Ranked nanobody variants against an archaeal PRC-barrel protein

The target is a PRC-barrel domain-containing protein from Archaea.

Target sequence: MRAELTSLFGLNIYTNNGVYVGKLQDLVIDVEEQKVTGLAVSDINRELFDISSRGIIIPYRWVITAADIIIIRDVIQRYKKRKED

Starting nanobody, numbered sequentially along the chain: EVQLVESGGGLVQPGGSLTLSCAASGFTVSDYYNAWYRQAPGKKRELVAGIERSGSIFYMDSVKGRFTISRDNAKNSVYLQMNSLRAEDTAVYYCAALDGTPPPPFNYWGQGTLVTVSS

Backbone model:
């Protein structure tokens, strides 16, 4: 099956709750298995993510649909605010 | 000035049907990913169905085969035909136009229309 991966770059990513996550910057692949394993996300929504990095990696298995936008499962809790104070 | 307005909600018996409408003004609805979301009491808002700019359609498994999303570009409107309604479909239904590209996104949401499925 052929994937048009370049059509996904720059697309906005939302949760299936309709909350903005960020923009697709790049794909993470497993070279040995020749498959996409993750989404490298930039321009992340700081209301969801209180982390020091400017981007995150989302497992590809969280993708519900990818068309004009990318919609992912609402499992972002793992990236919620870490105690900094 | 810029808005999405949902209509068509109401009280319906299990097994019944409703058609929801979403009229856009101030922008062209077909320039966006158009989606219906719903929020049941005490639950998080969830995606129901979507239609991309090209017209390709997506349904969540919970509604597949019962609901049909469509878009009428001449009327600048999006519709959700809901058939075989169940009590668990009771929710406020929201129409959304989600920006597919350049950050920060400009997204539009309606105020919602209540659908109650009760015998």
């Amino acid at each position: 099956m052929r994937a048009e991966l370049t059509s996904l770059f720059g697309l906005n990513i939302y949760t299936n709750n309709g909350v903005y996550v960020g923009k697709l910057q790049d794909l993470v692949i497993d070279v040995e298995e020749q498959k996409v394993t993750g989404l490298a996300v930039s321009d992340i929504n700081r209301e969801l993510f209180d982390i020091s990095s400017r981007g995150i990696i989302i497992p590809y298995r969280w993708v519900i649909t990818a068309a004009d936008i990318i919609i992912i499962r609402d499992v972002i809790q793992r990236y919620k605010k870490r105690k900094e104070d | 000035e810029v808005q999405l307005v949902e209509s068509g909600g109401g009280l319906v018996q299990p097994g019944g049907s409703l058609t929801l409408s979403c009229a856009a003004s101030g922008f062209t609805v077909s320039d966006y990913y158009n989606a219906w979301y719903r929020q049941a009491p005490g639950k998080k808002r969830e995606l129901v169905a979507g239609i991309e700019r090209s017209g390709s359609i997506f349904y969540m498994d919970s509604v597949k085969g019962r609901f049909t999303i469509s878009r009428d570009n001449a009327k600048n409107s999006v519709y959700l035909q809901m058939n075989s309604l169940r009590a668990e479909d009771t929710a406020v239904y929201y129409c959304a136009a989600l920006d597919g590209t350049p950050p920060p996104p400009f997204n539009y949401w309606g105020q919602g229309t209540l659908v109650t499925v009760s015998s």

Every structure and outcome here is a prediction, and none rests on a binding measurement.

Step 1 makes three replacements in the starting binder, the first reference: E to H at position 52, R to N at 53 and G to Y at 100. In CDR2, E52 lies against target A67 and D68, and R53 forms a salt bridge with D68. In CDR3, G100 pairs backbones with target N12. Benchmarked against the reference, the variant ranks lower for predicted binding and is dropped. It has no reliable pose. Losing the salt bridge could contribute, but the replacements cannot be separated.

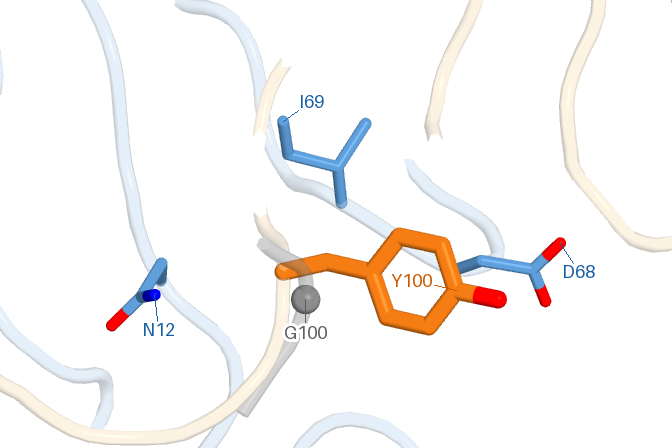
G to Y at binder position 100, with the old residue gray, the new one orange and target N12, D68 and I69 blue. Only one of the repeated predictions is pictured each time, with dashes for its possible hydrogen bonds; the text counts only contacts that most of the models share.

Step 2 is P to S at position 103 in CDR3, where the proline has no lasting target contact. Predicted binding goes up, and this variant becomes the reference. S103 only grazes target K23 and D43, but its neighbours shift. Binder D99 now bonds to target N12 through its side chain instead of its backbone, and takes over from binder L98 against target I69, while binder P105 meets N12. Removing the proline may let the loop settle better.

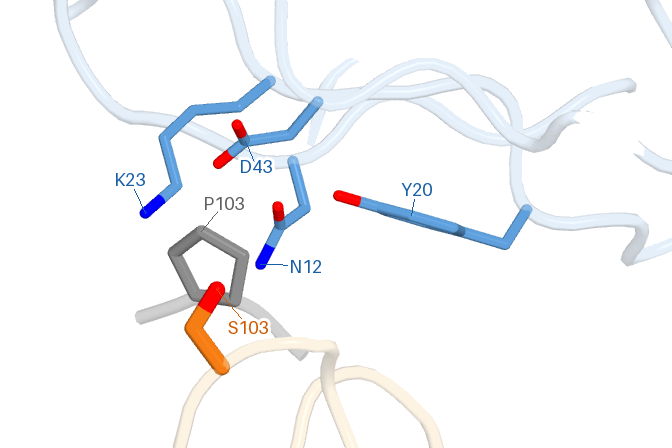
P to S at position 103, with target N12, Y20, K23 and D43.

Step 3 is R to K at position 53. The arginine holds target D68 by a salt bridge, packing and a backbone hydrogen bond. Predicted affinity stands far below that of the reference, so R53 stays. No dependable pose emerges. Lysine keeps the charge, which suggests that the reach and flat guanidinium group of arginine matter too.

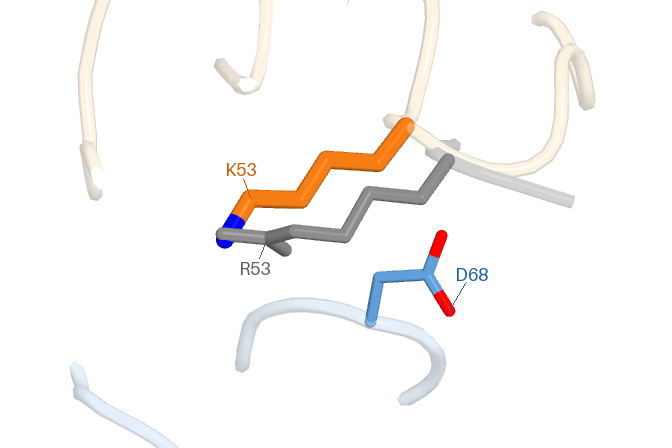
R to K at position 53, with target D68.

Step 4 is L to F at position 98, where the CDR3 leucine rests on target Y14. Against the reference, the variant ranks far lower for predicted binding and is set aside. Its placement is uncertain, but a rigid ring may not fit the space that leucine fills.

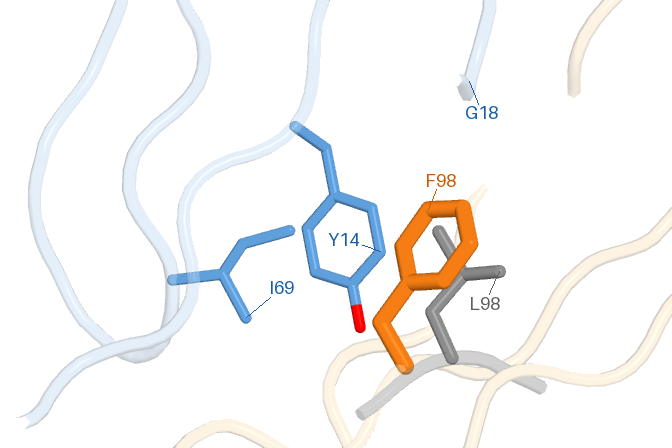
L to F at position 98, with target Y14, G18 and I69.

Step 5 combines E to K at position 52, F to N at 58 and N to I at 107. E52 touches target A67 and D68, F58 covers target I64 and T65, and N107 in CDR3 lies against target Y14 and hydrogen bonds to it. Computed binding goes down sharply, and none is kept. The pose is unresolved. Losing nonpolar cover at 58 or the polar group at 107 could each be costly.

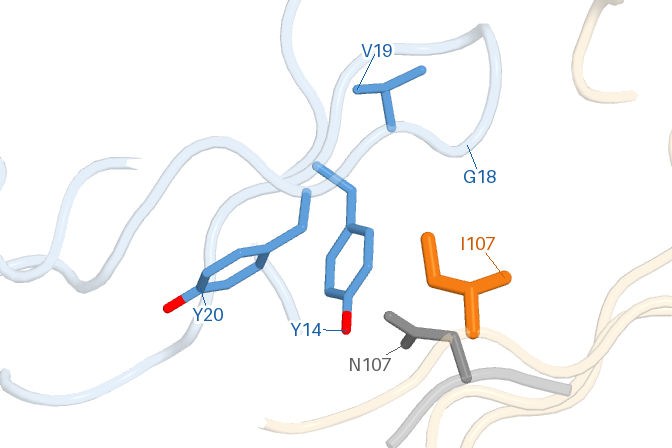
N to I at position 107, overlaid on the earlier pose, with target Y14, G18, V19 and Y20.

Step 6 is Y to I at position 33 in CDR1, whose ring sits on target I69 and I71. Expected affinity falls far below that of the reference, and Y33 stays. The variant cannot be placed with confidence. Hydrophobic character alone seems insufficient, perhaps because isoleucine lacks the ring's reach and breadth.

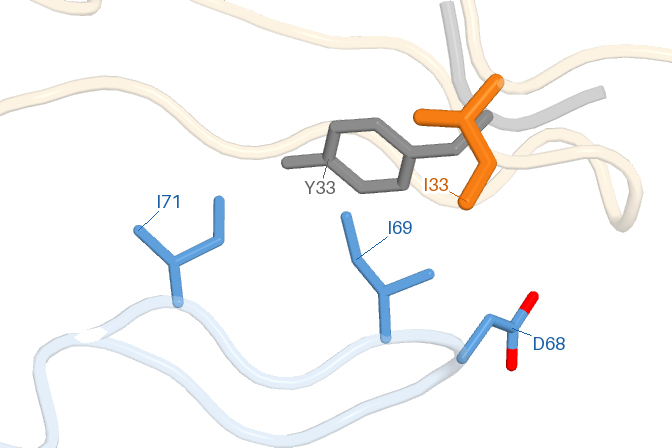
Y to I at position 33, with target D68, I69 and I71.

Step 7 makes F to Q at position 58, D to W at 99 and S to E at 103. On the target, F58 contacts I64 and T65, D99 bonds to N12 and Y14 and touches I69, and S103 brushes K23 and D43. The variant ranks far below the reference for predicted binding and is discarded. Q58 only skims T65, W99 has just a backbone bond to N12, and E103 makes no stable contact. Binder Y33 and L98 gain some packing, apparently too little to offset the losses.

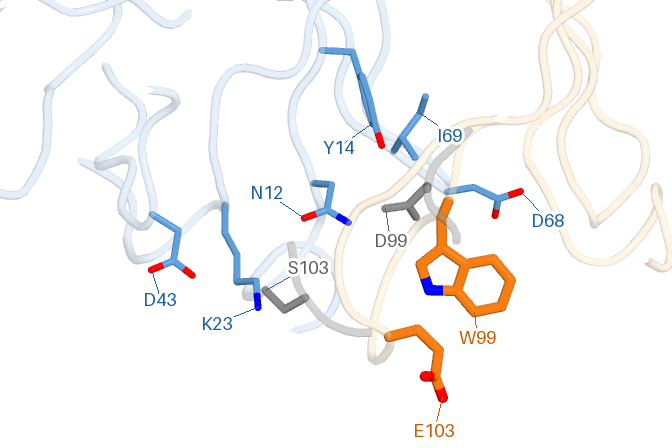
D to W at position 99 and S to E at 103, with target N12, Y14, K23, D43, D68 and I69.

Step 8 is P to W at position 105, where the CDR3 proline nestles against target N12 and Y20. Modelled binding drops steeply, so P105 remains. There is no trustworthy pose to inspect. Tryptophan may be too bulky here, or the loop may need this proline's rigidity.

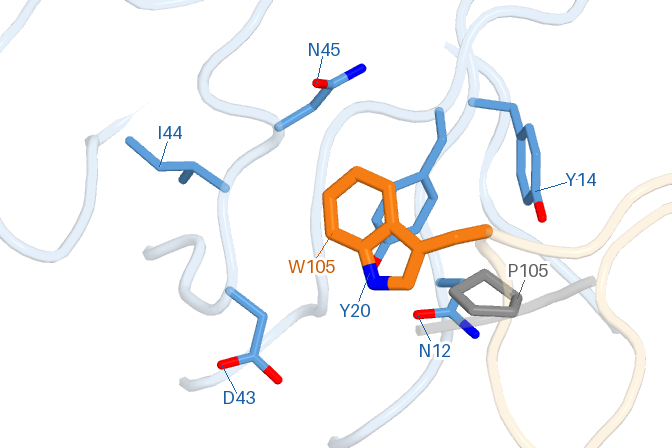
P to W at position 105, overlaid on the earlier pose, with target residues including N12, Y14 and Y20.

Step 9 joins R to P at position 53, D to I at 99 and S to D at 103. R53 pairs with target D68, D99 engages target N12, Y14 and I69, and S103 lies beside target K23 and D43. Predicted affinity stands far below that of the reference, which is retained. The binding mode is uncertain. Removing the salt bridge and putting an acid near D43 are both plausible costs.

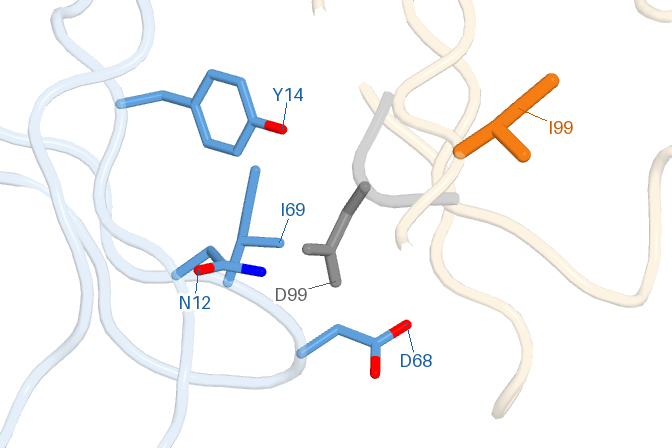
D to I at position 99, overlaid on the earlier pose, with target N12, Y14, D68 and I69.

Step 10 changes CDR2 by E to A at position 52, S to R at 56 and I to T at 57. E52 touches target A67 and the like-charged D68, while S56 and I57 have no persistent contact. Benchmarked against the reference, the variant ranks higher for predicted binding, and all three replacements carry forward. A52 lightly touches A67 and D68, R56 grazes A67, and T57 stays off the target. A less negative loop may suit D68, though no single replacement can be credited.

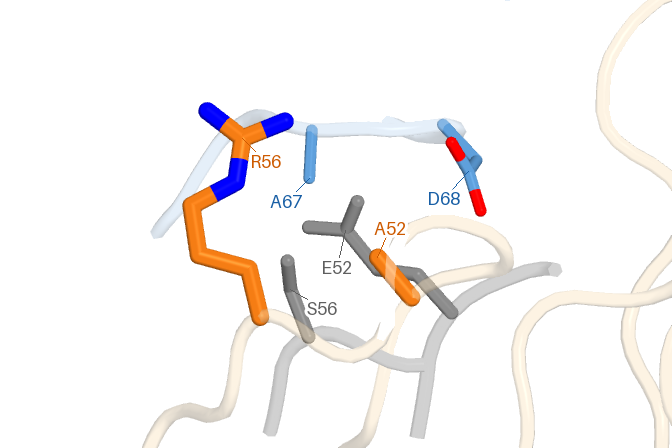
E to A at position 52 and S to R at 56, with target A67 and D68.

Step 11 makes Y to K at position 33, T to V at 101 and S to A at 103. In the current reference, Y33 rests on target D68 and I69, the T101 backbone bonds to target K23, and S103 hydrogen bonds to target D43. Predicted binding goes down by a wide margin, and the set is dropped. No clear pose is found. The lost ring and the lost serine hydroxyl are both possible causes.

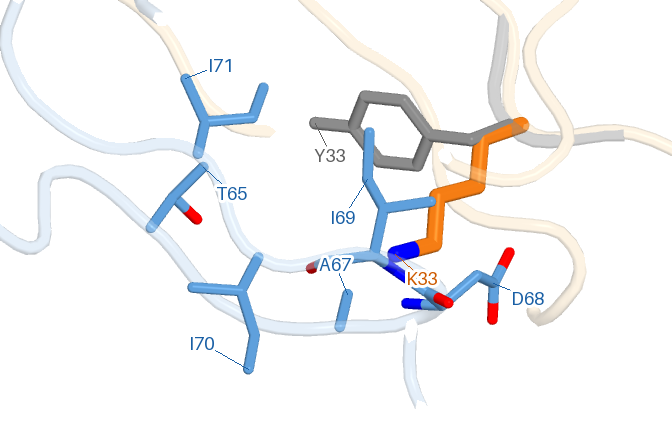
Y to K at position 33, overlaid on the earlier pose, with target residues including D68, I69 and I71.

Step 12 is G to T at position 100, where glycine offers only a backbone pairing with target N12. Computed affinity stands above that of the reference, and the variant takes its place. T100 preserves the pairing and adds packing against target D68 and I69. Its small branched side chain probably fills space that glycine leaves empty.

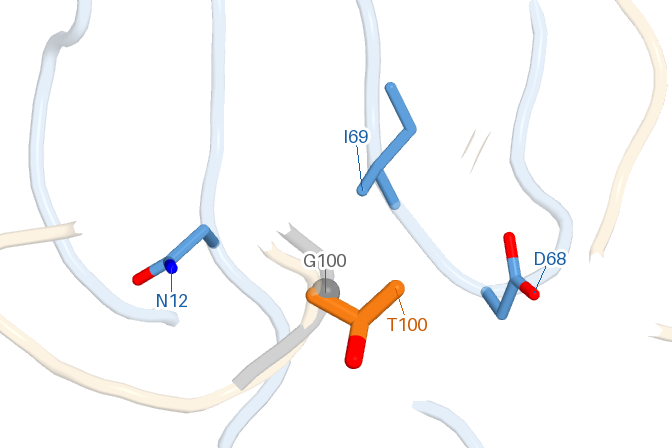
G to T at position 100, with target N12, D68 and I69.

Step 13 is A to E at position 52, where alanine just reaches target A67 and D68. The variant ranks about equally with the reference for predicted binding, and A52 stays. E52 leans on A67 with its charge near D68, and binder Y33 gains contact with target I71. Packing may offset repulsion. This also suggests that removing the glutamate does not alone explain step 10.

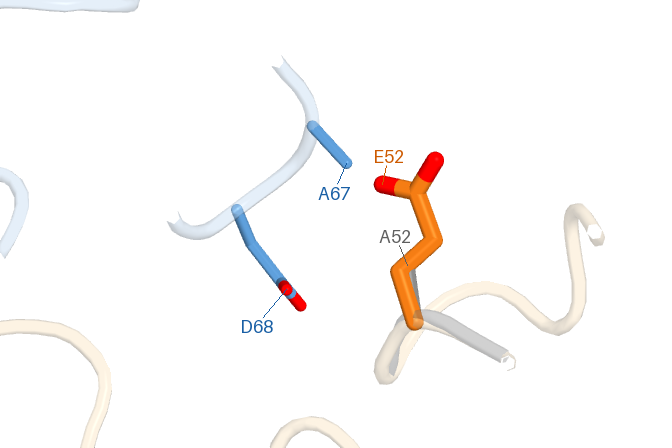
A to E at position 52, with target A67 and D68.

Step 14 combines T to G at position 100, T to S at 101 and S to P at 103. T100 contacts target N12, D68 and I69, T101 bonds to target K23, and S103 bonds to target D43. Expected binding goes down, and the reference holds. G100 keeps only the backbone pairing, S101 brushes target G10 and N12, and P103 lies against K23 and D43 without a hydrogen bond. Binder P102 also loses its backbone bond to N12. The decline is consistent with undoing steps 2 and 12.

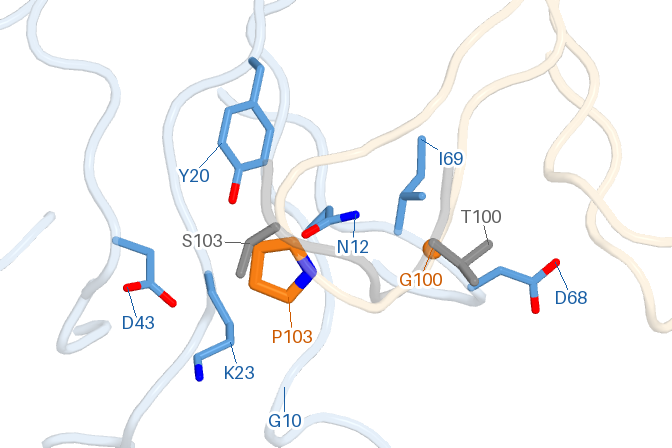
T to G at position 100 and S to P at 103, with target residues including N12, K23, D43, D68 and I69.

Step 15 is S to N at position 103, where serine touches target D43 and hydrogen bonds to it. Predicted affinity stands below that of the reference, so S103 is kept. N103 makes the same kinds of contact, but binder T101 loses its bond to target K23 and binder P105 leaves target Y14. The larger side chain seems to hold D43 at the expense of the surrounding loop.

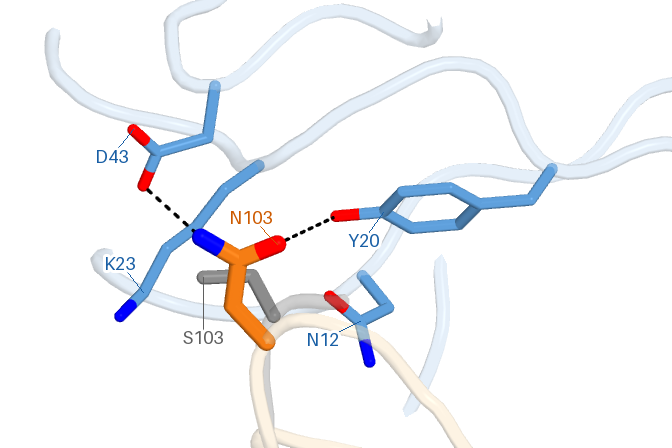
S to N at position 103, with target N12, Y20, K23 and D43.

Step 16 makes F to I at position 58, D to P at 99 and S to P at 103. F58 covers target I64 and T65, the D99 backbone bonds to target N12 and Y14, and S103 holds target D43. Set against the reference, the variant ranks far lower for modelled binding and is not adopted. I58 reaches only T65, with binder M60 now on I64. P99 keeps the backbone bonds, P103 comes away from the target, and nearby CDR3 contacts rearrange. Reduced cover at 58 and a stiffer loop may both contribute.

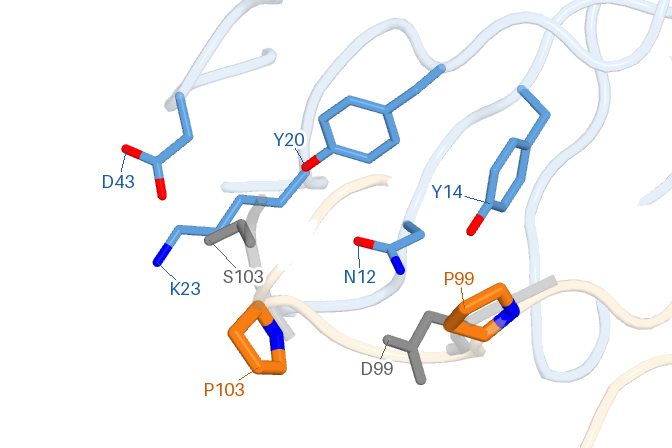
D to P at position 99 and S to P at 103, with target N12, Y14, Y20, K23 and D43.

Step 17 is L to K at position 98, where leucine now sits against target Y14 and I69. Predicted binding falls heavily, and L98 stays. K98 retains both contacts and bonds to the backbone of target G18. Binder Y33 and T101 gain packing, but binder T100 loses target I69 and binder N107 loses its bond to Y14. Placing a charge among nonpolar groups, and disturbing the neighbours, probably costs more than the new bond returns.

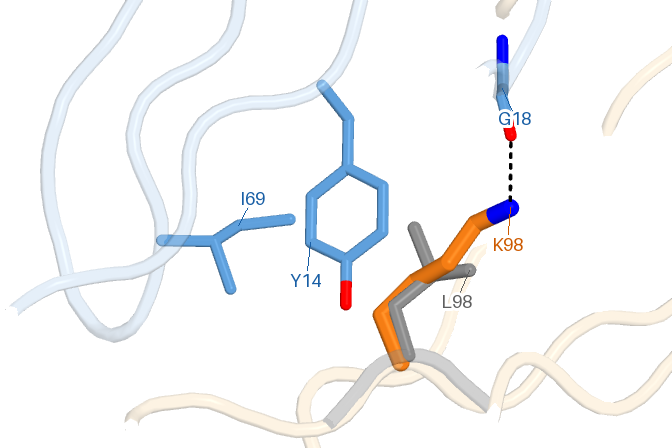
L to K at position 98, with target Y14, G18 and I69.

Step 18 is S to D at position 103, the hydrogen-bond partner of target D43. Computed affinity stands far below that of the reference, which keeps its serine. D103 still touches D43, but the bond is gone and two negative charges sit close together. Repulsion is the likely reason.

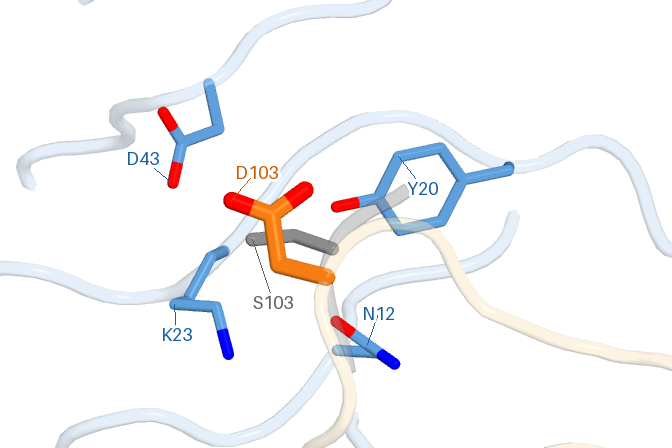
S to D at position 103, with target N12, Y20, K23 and D43.

Step 19 is N to F at position 107, where asparagine rests against target Y14 and hydrogen bonds to it. Compared with the reference, the variant ranks far lower for predicted binding, and N107 remains. No convincing pose results. Phenylalanine cannot make that side-chain bond and may also crowd Y14.

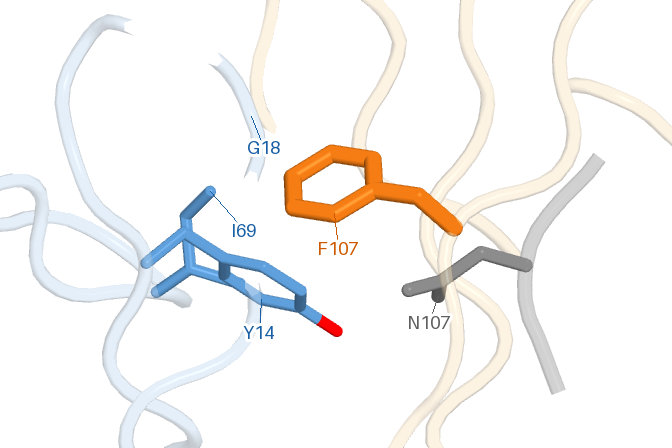
N to F at position 107, overlaid on the earlier pose, with target Y14, G18 and I69.

The best design overall is the reference from step 12, which ranks far above the start for predicted binding and has a confidently modelled interface. It carries E to A at position 52, S to R at 56, I to T at 57, G to T at 100 and P to S at 103.

Final sequence: EVQLVESGGGLVQPGGSLTLSCAASGFTVSDYYNAWYRQAPGKKRELVAGIARSGRTFYMDSVKGRFTISRDNAKNSVYLQMNSLRAEDTAVYYCAALDTTPSPPFNYWGQGTLVTVSS

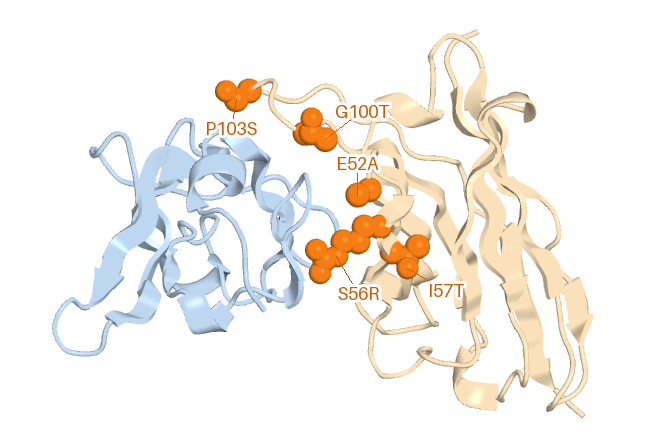
The final complex, with the target pale blue, the binder pale orange and side chains that differ from the start as orange spheres.

The predictions favor a CDR3 whose backbone, from positions 99 to 102, hydrogen bonds to target N12, Y14 and K23, supported by compact side chains. These are leucine at 98 against target Y14 and I69, threonine at 100 against target D68 and I69, serine at 103 bonding to target D43, proline at 105 on target Y14 and Y20, and asparagine at 107 bonding to Y14.

Elsewhere they favor tyrosine at 33 over target I69 and arginine at 53 for target D68. Phenylalanine at 58 appears to suit target I64 and T65, although it is only varied alongside other positions, and position 52 accepts alanine or glutamate. Binder framework residues Y37, R45, L47 and W109 meet the target loop from N16 to G18, and binder K44 forms a salt bridge with target D74, but their importance is untested.

The predictions argue against large rings at 98, 105 and 107, lysine at 53 or 98, isoleucine at 33, and proline, asparagine or especially aspartate at 103.